The surface this nanobody covers is mostly helical, with a stretch of loop at one edge, and it mixes hydrophobic side chains with charges of both signs. It belongs to the target, a helix-turn-helix DNA binding domain protein. All structures and binding outcomes here are computed predictions, and none has been measured in an experiment.

Target sequence: MARYTINHDEADARVLLMCAEMLKHLDLAGRGGVDVSASIAEVMARRDEVLRSRGIEPNGQGTCK

Starting nanobody: QVQLQESGGGLVQAGGSLRLSCAASGGTVSFDEMAWFRQAPGKAREFAAGIRWSDGSTDYEDSVKGRFTISRDNAKNTMYLQMNSLKPEDTAVYYCAAMAEGLGIVPRNQALYQYWGKGTQVTVSS

Residues are numbered sequentially along each chain, not by an antibody scheme. The binder works mainly through CDR3, which lies across the target's Ala20, Leu23, Lys24, Asp27, Arg31 and Ile40 and reaches the loop at Asn59 and Gly60. Each design is made from, and compared with, the best so far, called the incumbent. At first this is the starting nanobody.

The CDR3 replacement p.Glu101Ile leaves predicted binding about the same. The binder's glutamate only grazes the target's Arg47 and Leu51, whereas isoleucine packs against both. The added contact brings no evident gain, and the incumbent stays.

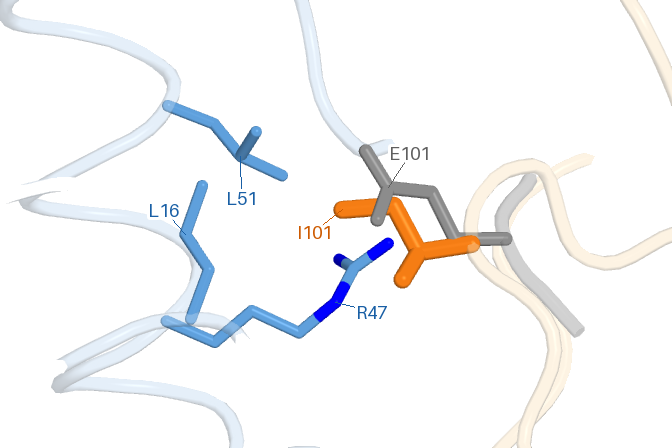
The p.Glu101Ile replacement, with the old side chain in gray, the new one in orange, and target residues Leu16, Arg47 and Leu51 in blue. Each close-up shows one of several predicted models, with close polar atoms joined by dashes; a bond that most other predictions lack is treated as absent in the text.

With p.Leu103Gln, also in CDR3, the design is predicted to bind far worse. Leucine rests on the target's Ala20 and Leu23, and with glutamine the binder has no reliable placement. A polar amide probably suits this hydrophobic patch poorly, since burying it costs hydrogen bonds to water. Leucine is kept.

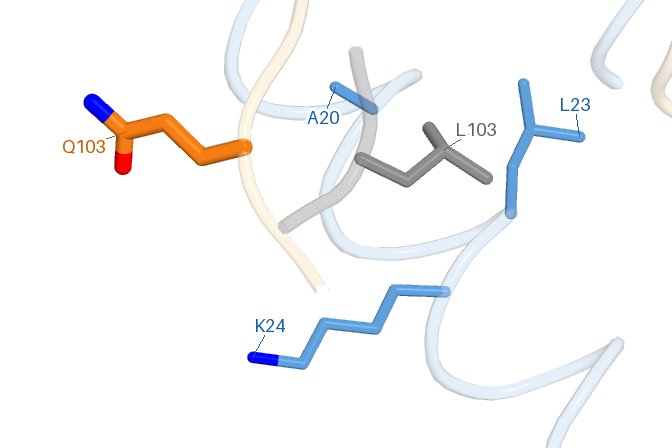
The p.Leu103Gln variant laid onto the incumbent's pose, beside target Ala20, Leu23 and Lys24.

Combining p.Val106Gln and p.Tyr115Leu in CDR3 makes predicted binding much weaker. In the incumbent, the backbone of Val106 hydrogen bonds to the target's Arg31, and Tyr115 lies against the target's Asn59 and Gly60. The variant's position is too uncertain for its contacts to be read. Either replacement could be responsible, and both are dropped.

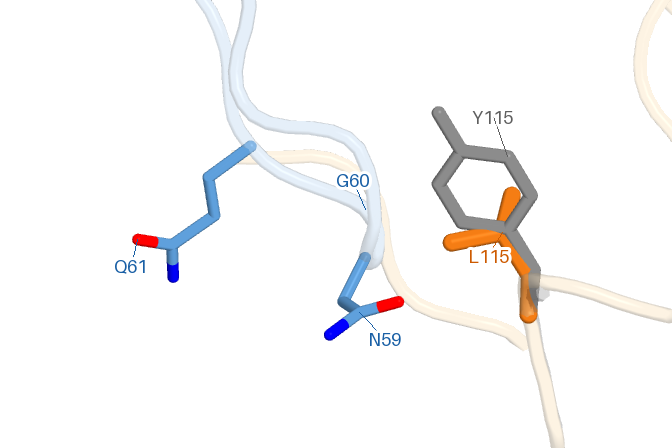
The p.Tyr115Leu replacement laid onto the incumbent's pose, near target Asn59, Gly60 and Gln61.

The design carrying p.Leu103Tyr is expected to be a weaker binder. Leucine's fit against the target's Ala20 and Leu23 gives way to an uncertain binding mode. Tyrosine offers plenty of nonpolar surface, but its rigid ring and hydroxyl may not fit where a compact aliphatic chain does. Leucine again remains.

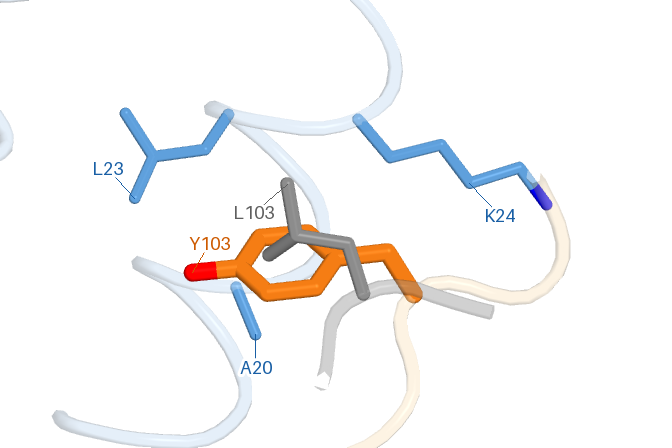
The p.Leu103Tyr replacement with target Ala20, Leu23 and Lys24.

In CDR3, p.Arg108Lys produces no appreciable change in predicted binding. Like arginine, lysine hydrogen bonds through its backbone to the target's Asp27 and packs against the target's Arg31, so the two positive charges remain close. Elsewhere, the binder's Glu101 gains a salt bridge to the target's Arg47, without net benefit. The incumbent keeps its arginine.

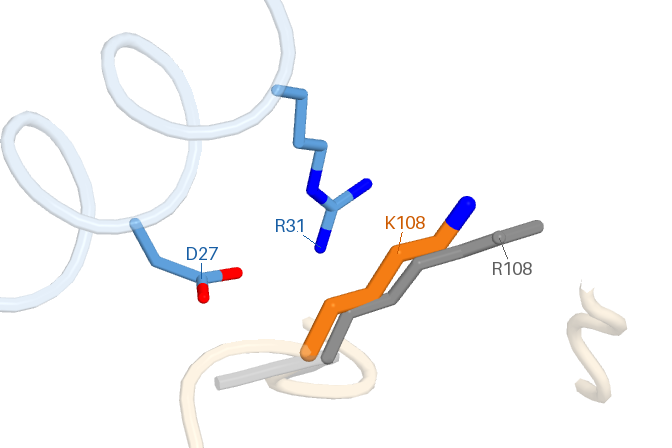
The p.Arg108Lys replacement next to target Asp27 and Arg31.

With p.Val106Tyr, predicted binding is weaker. Valine's link to the target's Arg31 runs through the backbone, which tyrosine could in principle also supply, yet the variant finds no dependable position. A side chain can matter indirectly, and the small, beta-branched valine may help shape the loop for that bond. The replacement is discarded.

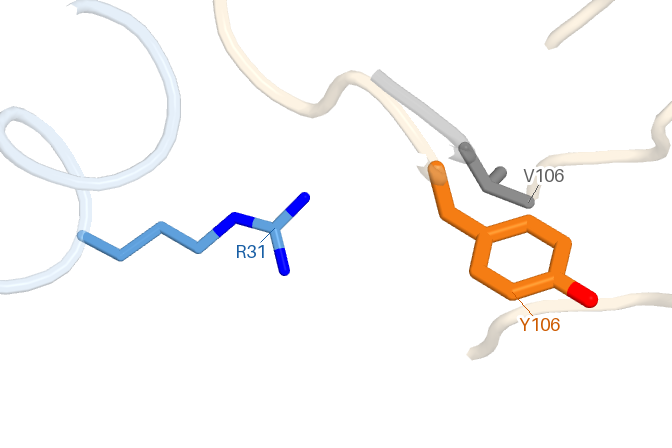
The p.Val106Tyr replacement beside target Arg31.

The CDR3 pair p.Glu101Asp and p.Asn109Tyr is predicted to bind worse. The binder's Glu101 has only marginal contact with the target's Arg47 and Leu51, while its Asn109 makes a backbone hydrogen bond to the target's Asp27 and packs on Ile40. The variant cannot be placed with confidence. Crowding by tyrosine is plausible, but the shortened acid may also contribute, and neither is kept.

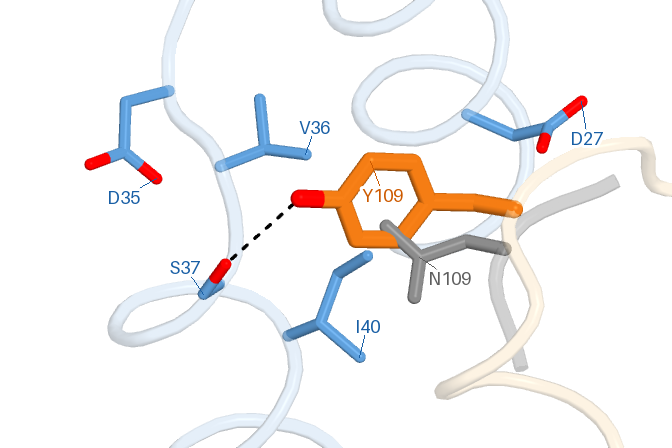
The p.Asn109Tyr replacement among target Asp27, Asp35, Val36, Ser37 and Ile40.

Pairing p.Asp59Gly in CDR2 with p.Asn109Ser in CDR3 gives roughly unchanged predicted binding. The binder's Asp59 just brushes the target's Arg31, and glycine makes no lasting contact. Serine keeps the backbone bond to the target's Asp27 and adds a further hydrogen bond to it, but gives up the packing on Ile40. Gains and losses may cancel, and the incumbent stands.

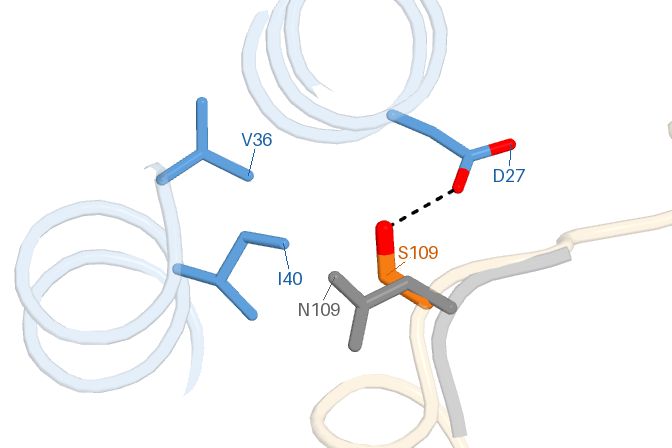
The p.Asn109Ser replacement with target Asp27, Val36 and Ile40.

The replacement p.Asn109Lys yields what is expected to be a weaker binder. Asparagine touches the target's Asp27 and Ile40, whereas the lysine design has no well-defined placement. A positive charge might seem a natural partner for Asp27, but it may be costly to bury beside Ile40. Lysine is not adopted.

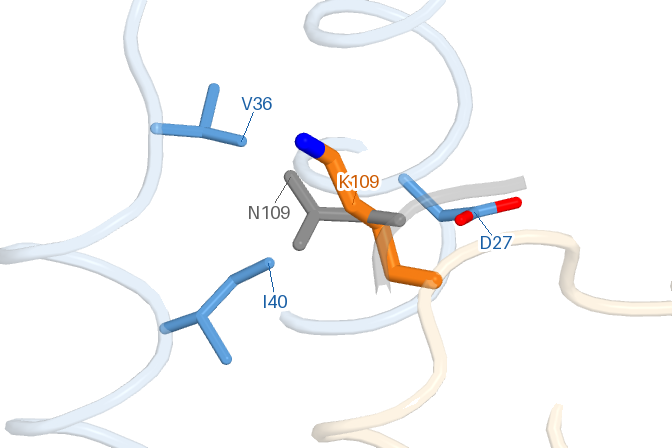
The p.Asn109Lys replacement near target Asp27, Val36 and Ile40.

With p.Val106Asn, the nanobody is predicted to bind worse. Valine's backbone bond to the target's Arg31 is exchanged for an unsettled binding mode. Asparagine is much nearer valine's size than tyrosine is, so bulk alone seems an insufficient explanation. Valine's branching or nonpolar character may be what counts, and it stays.

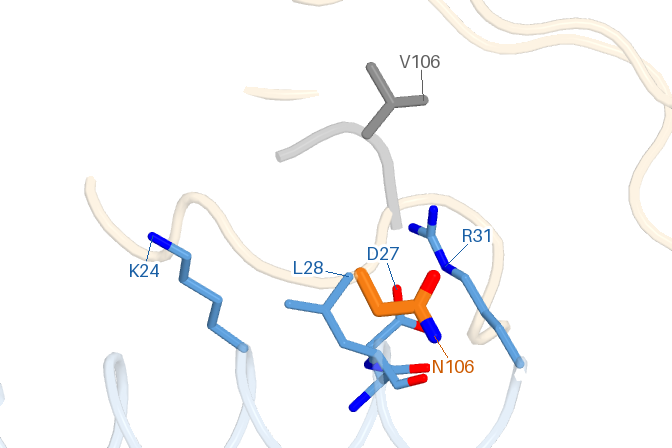
The p.Val106Asn variant laid onto the incumbent's pose, with target Lys24, Asp27, Leu28 and Arg31.

With p.Asn109His, predicted binding is stronger. Histidine preserves asparagine's backbone bond to the target's Asp27 and its packing on Ile40. It also packs against the target's Val36 and Ser37 and hydrogen bonds to Ser37. A compact ring that is both flat and polar appears well matched to a site where a hydroxyl sits among hydrophobic side chains. This design becomes the incumbent.

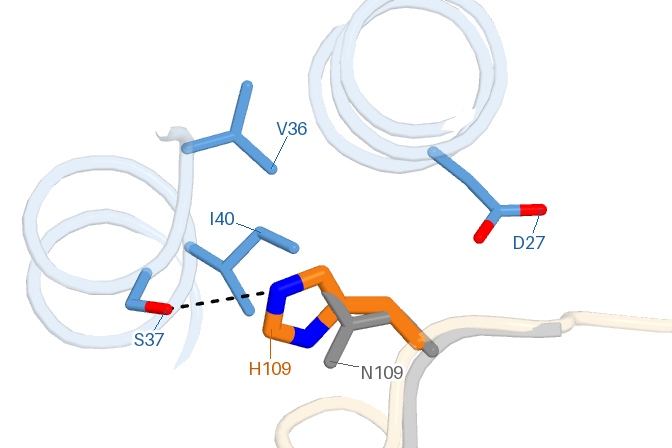
The p.Asn109His replacement with target Asp27, Val36, Ser37 and Ile40.

In CDR2, p.Asp59Pro gives a design expected to be a weaker binder. In the histidine-bearing incumbent, the binder's Asp59 forms a salt bridge with the target's Arg31. Proline makes no persistent contact, the binder shifts, and its Val106 loses the backbone bond to Arg31. Since glycine was tolerated in an earlier pair, when this contact was faint, the cause may be the lost bridge, proline's constrained backbone, or both. Aspartate is retained.

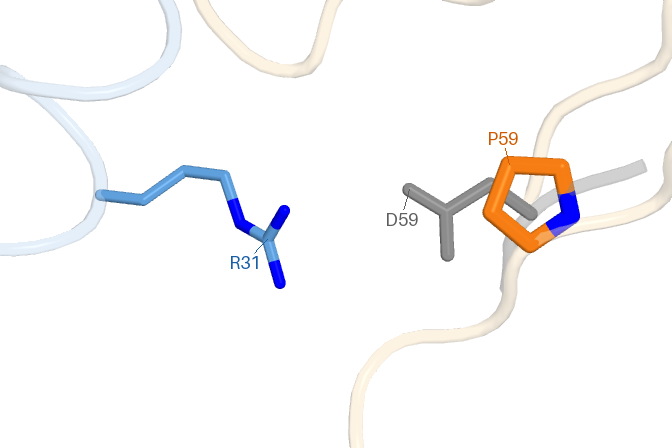
The p.Asp59Pro replacement in the binder, beside target Arg31.

Together, p.His109Tyr and p.Tyr115Phe are predicted to bind much worse. Tyrosine at 109 keeps the backbone bond to the target's Asp27 and packs on Asp27, Gly30, Val36 and Ile40, but loses histidine's contacts with Ser37. At 115, contact moves from the target's Asn59 to Ile56, Glu57 and Pro58 as the whole binder shifts. The binder's Ala111 leaves the target's Ile40, while its Gln114 gains contacts with Asp48 and Pro58, and its Trp116 a backbone bond to Asn59. These new contacts apparently fail to compensate. The two effects cannot be separated, and the pair is set aside.

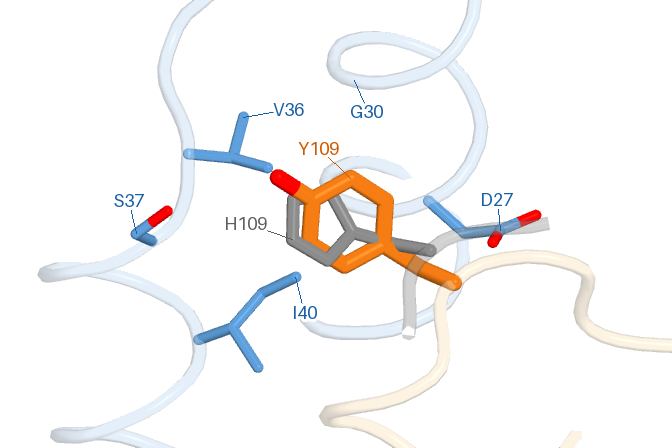
The p.His109Tyr replacement amid target Asp27, Gly30, Val36, Ser37 and Ile40.

For p.Arg108Phe with p.Leu112Ile, both in CDR3, predicted binding is far weaker. The binder's Arg108 contacts the target's Asp27 and Arg31, and its Leu112 nestles against Leu23, Asp27 and Ile40. The variant has no trustworthy placement. Phenylalanine removes a like-charge pairing but adds a rigid ring, and isoleucine moves a branch closer to the backbone. Either could disturb the fit, so both original residues remain.

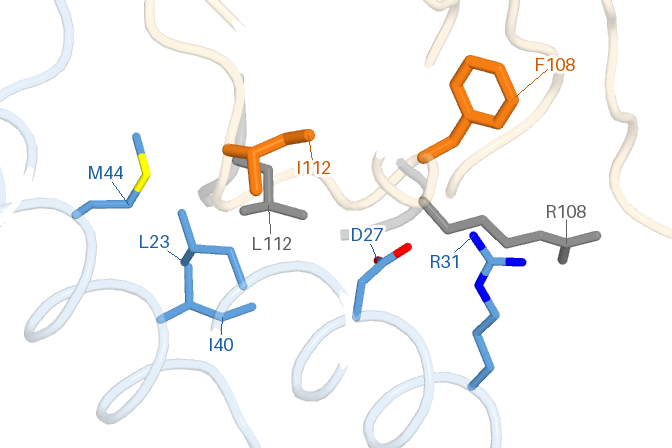
The p.Arg108Phe and p.Leu112Ile replacements laid onto the incumbent's pose, with target Leu23, Asp27, Arg31, Ile40 and Met44.

The design with p.Ala111Leu and p.Gln114Asp in CDR3 is expected to be a stronger binder. Leucine extends alanine's contact with the target's Ile40 to take in Ser37, although the binder's His109 loses touch with Val36. Aspartate trades glutamine's packing on the target's Met44 for a salt bridge to Arg47, at the price of lying near the like-charged Asp48. Broader packing and charge pairing could each help, and neither is tested alone. Both pass into the new incumbent.

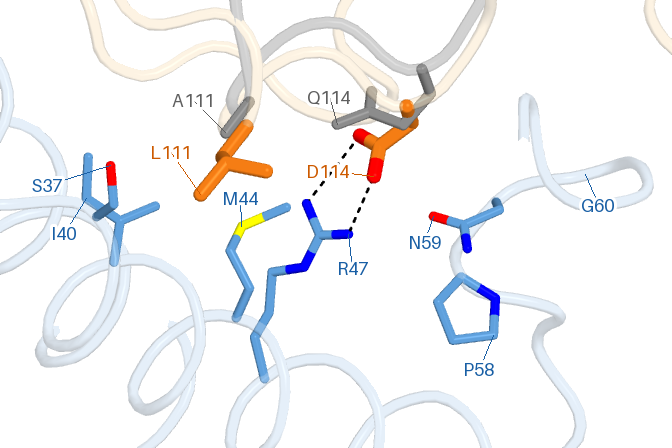
The p.Ala111Leu and p.Gln114Asp replacements with target Ser37, Ile40, Met44, Arg47 and the loop from Pro58 to Gly60.

With p.Leu103Asp and p.Asp114Tyr, the design is predicted to bind far worse, and no convincing complex emerges. The first replacement puts a charge where leucine meets the target's Ala20 and Leu23, and the second removes the acid that pairs with the target's Arg47. The result fits the earlier sensitivity of position 103, but does not apportion the loss. The incumbent is unchanged.

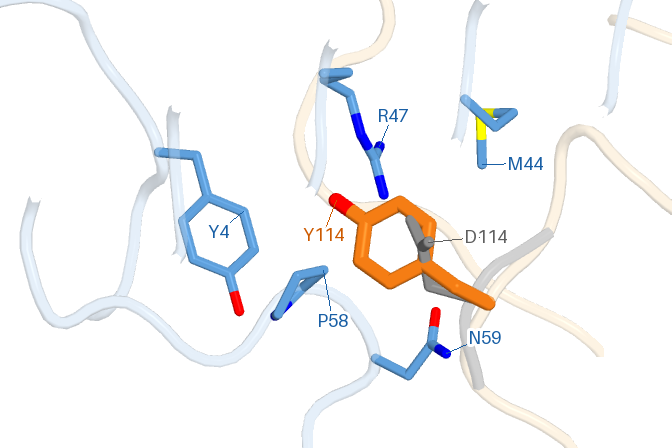
The p.Asp114Tyr replacement laid onto the incumbent's pose, near target Tyr4, Met44, Arg47, Pro58 and Asn59.

The replacement p.Glu101Val makes predicted binding stronger. In this incumbent, glutamate has no consistent contact with the target, and valine only skims the target's Arg47 and Leu51. The contacts do not explain the gain, particularly since isoleucine packed more fully on the starting design without benefit. Valine is carried forward.

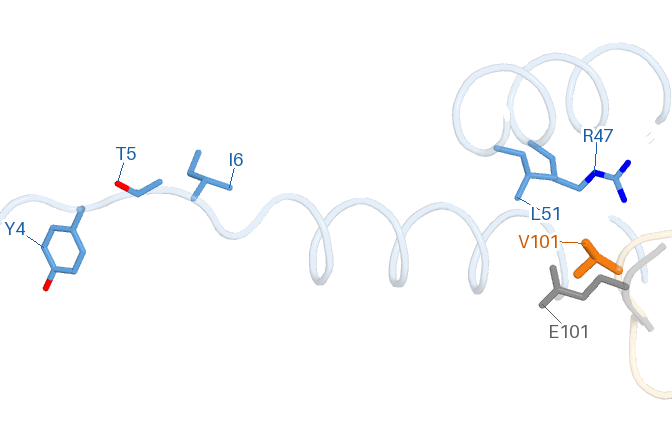
The p.Glu101Val replacement with target Tyr4, Thr5, Ile6, Arg47 and Leu51.

This last design is the best overall, carrying p.Glu101Val, p.Asn109His, p.Ala111Leu and p.Gln114Asp. It is predicted to bind far better than the starting nanobody, although confidence in its modelled interface is only moderate.

Final nanobody: QVQLQESGGGLVQAGGSLRLSCAASGGTVSFDEMAWFRQAPGKAREFAAGIRWSDGSTDYEDSVKGRFTISRDNAKNTMYLQMNSLKPEDTAVYYCAAMAVGLGIVPRHQLLYDYWGKGTQVTVSS

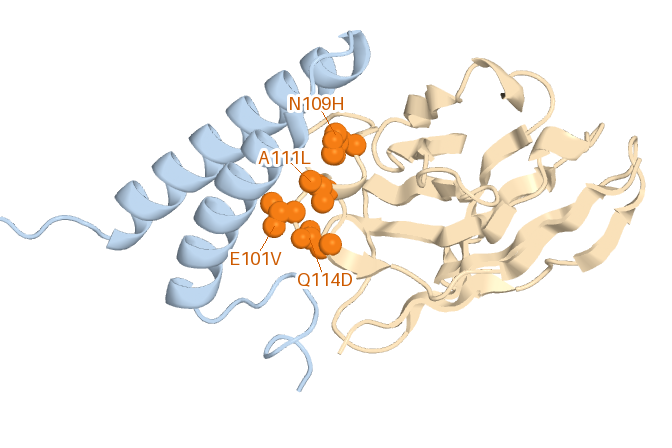
The whole final complex, with the target in pale blue, the binder in pale orange, and side chains that differ from the start as orange spheres.

Against this target, the predictions favor aliphatic packing on the helices, supported by well-placed polar contacts. The binder's Leu103 covers the target's Ala20 and Leu23, Ile105 lies on Lys24 and Asp27, and Leu111 and Leu112 meet Ile40. Backbone bonds from the binder's Val106 and Arg108 hold the target's Arg31 and Asp27, with valine preferred at 106 and lysine an acceptable alternative at 108. Histidine is favored at 109, where it reaches Ser37. Aspartates at binder positions 59 and 114 pair with the target's Arg31 and Arg47, Tyr115 rests on the loop at Pro58 and Asn59, and valine is favored at 101 for unclear reasons.

The predictions disfavor polar or bulky aromatic side chains at binder positions 103 and 106, lysine at 109 and proline at 59. Tyrosine at 109, leucine or phenylalanine at 115, and changes at 112 also deserve caution, though each appears only alongside another replacement.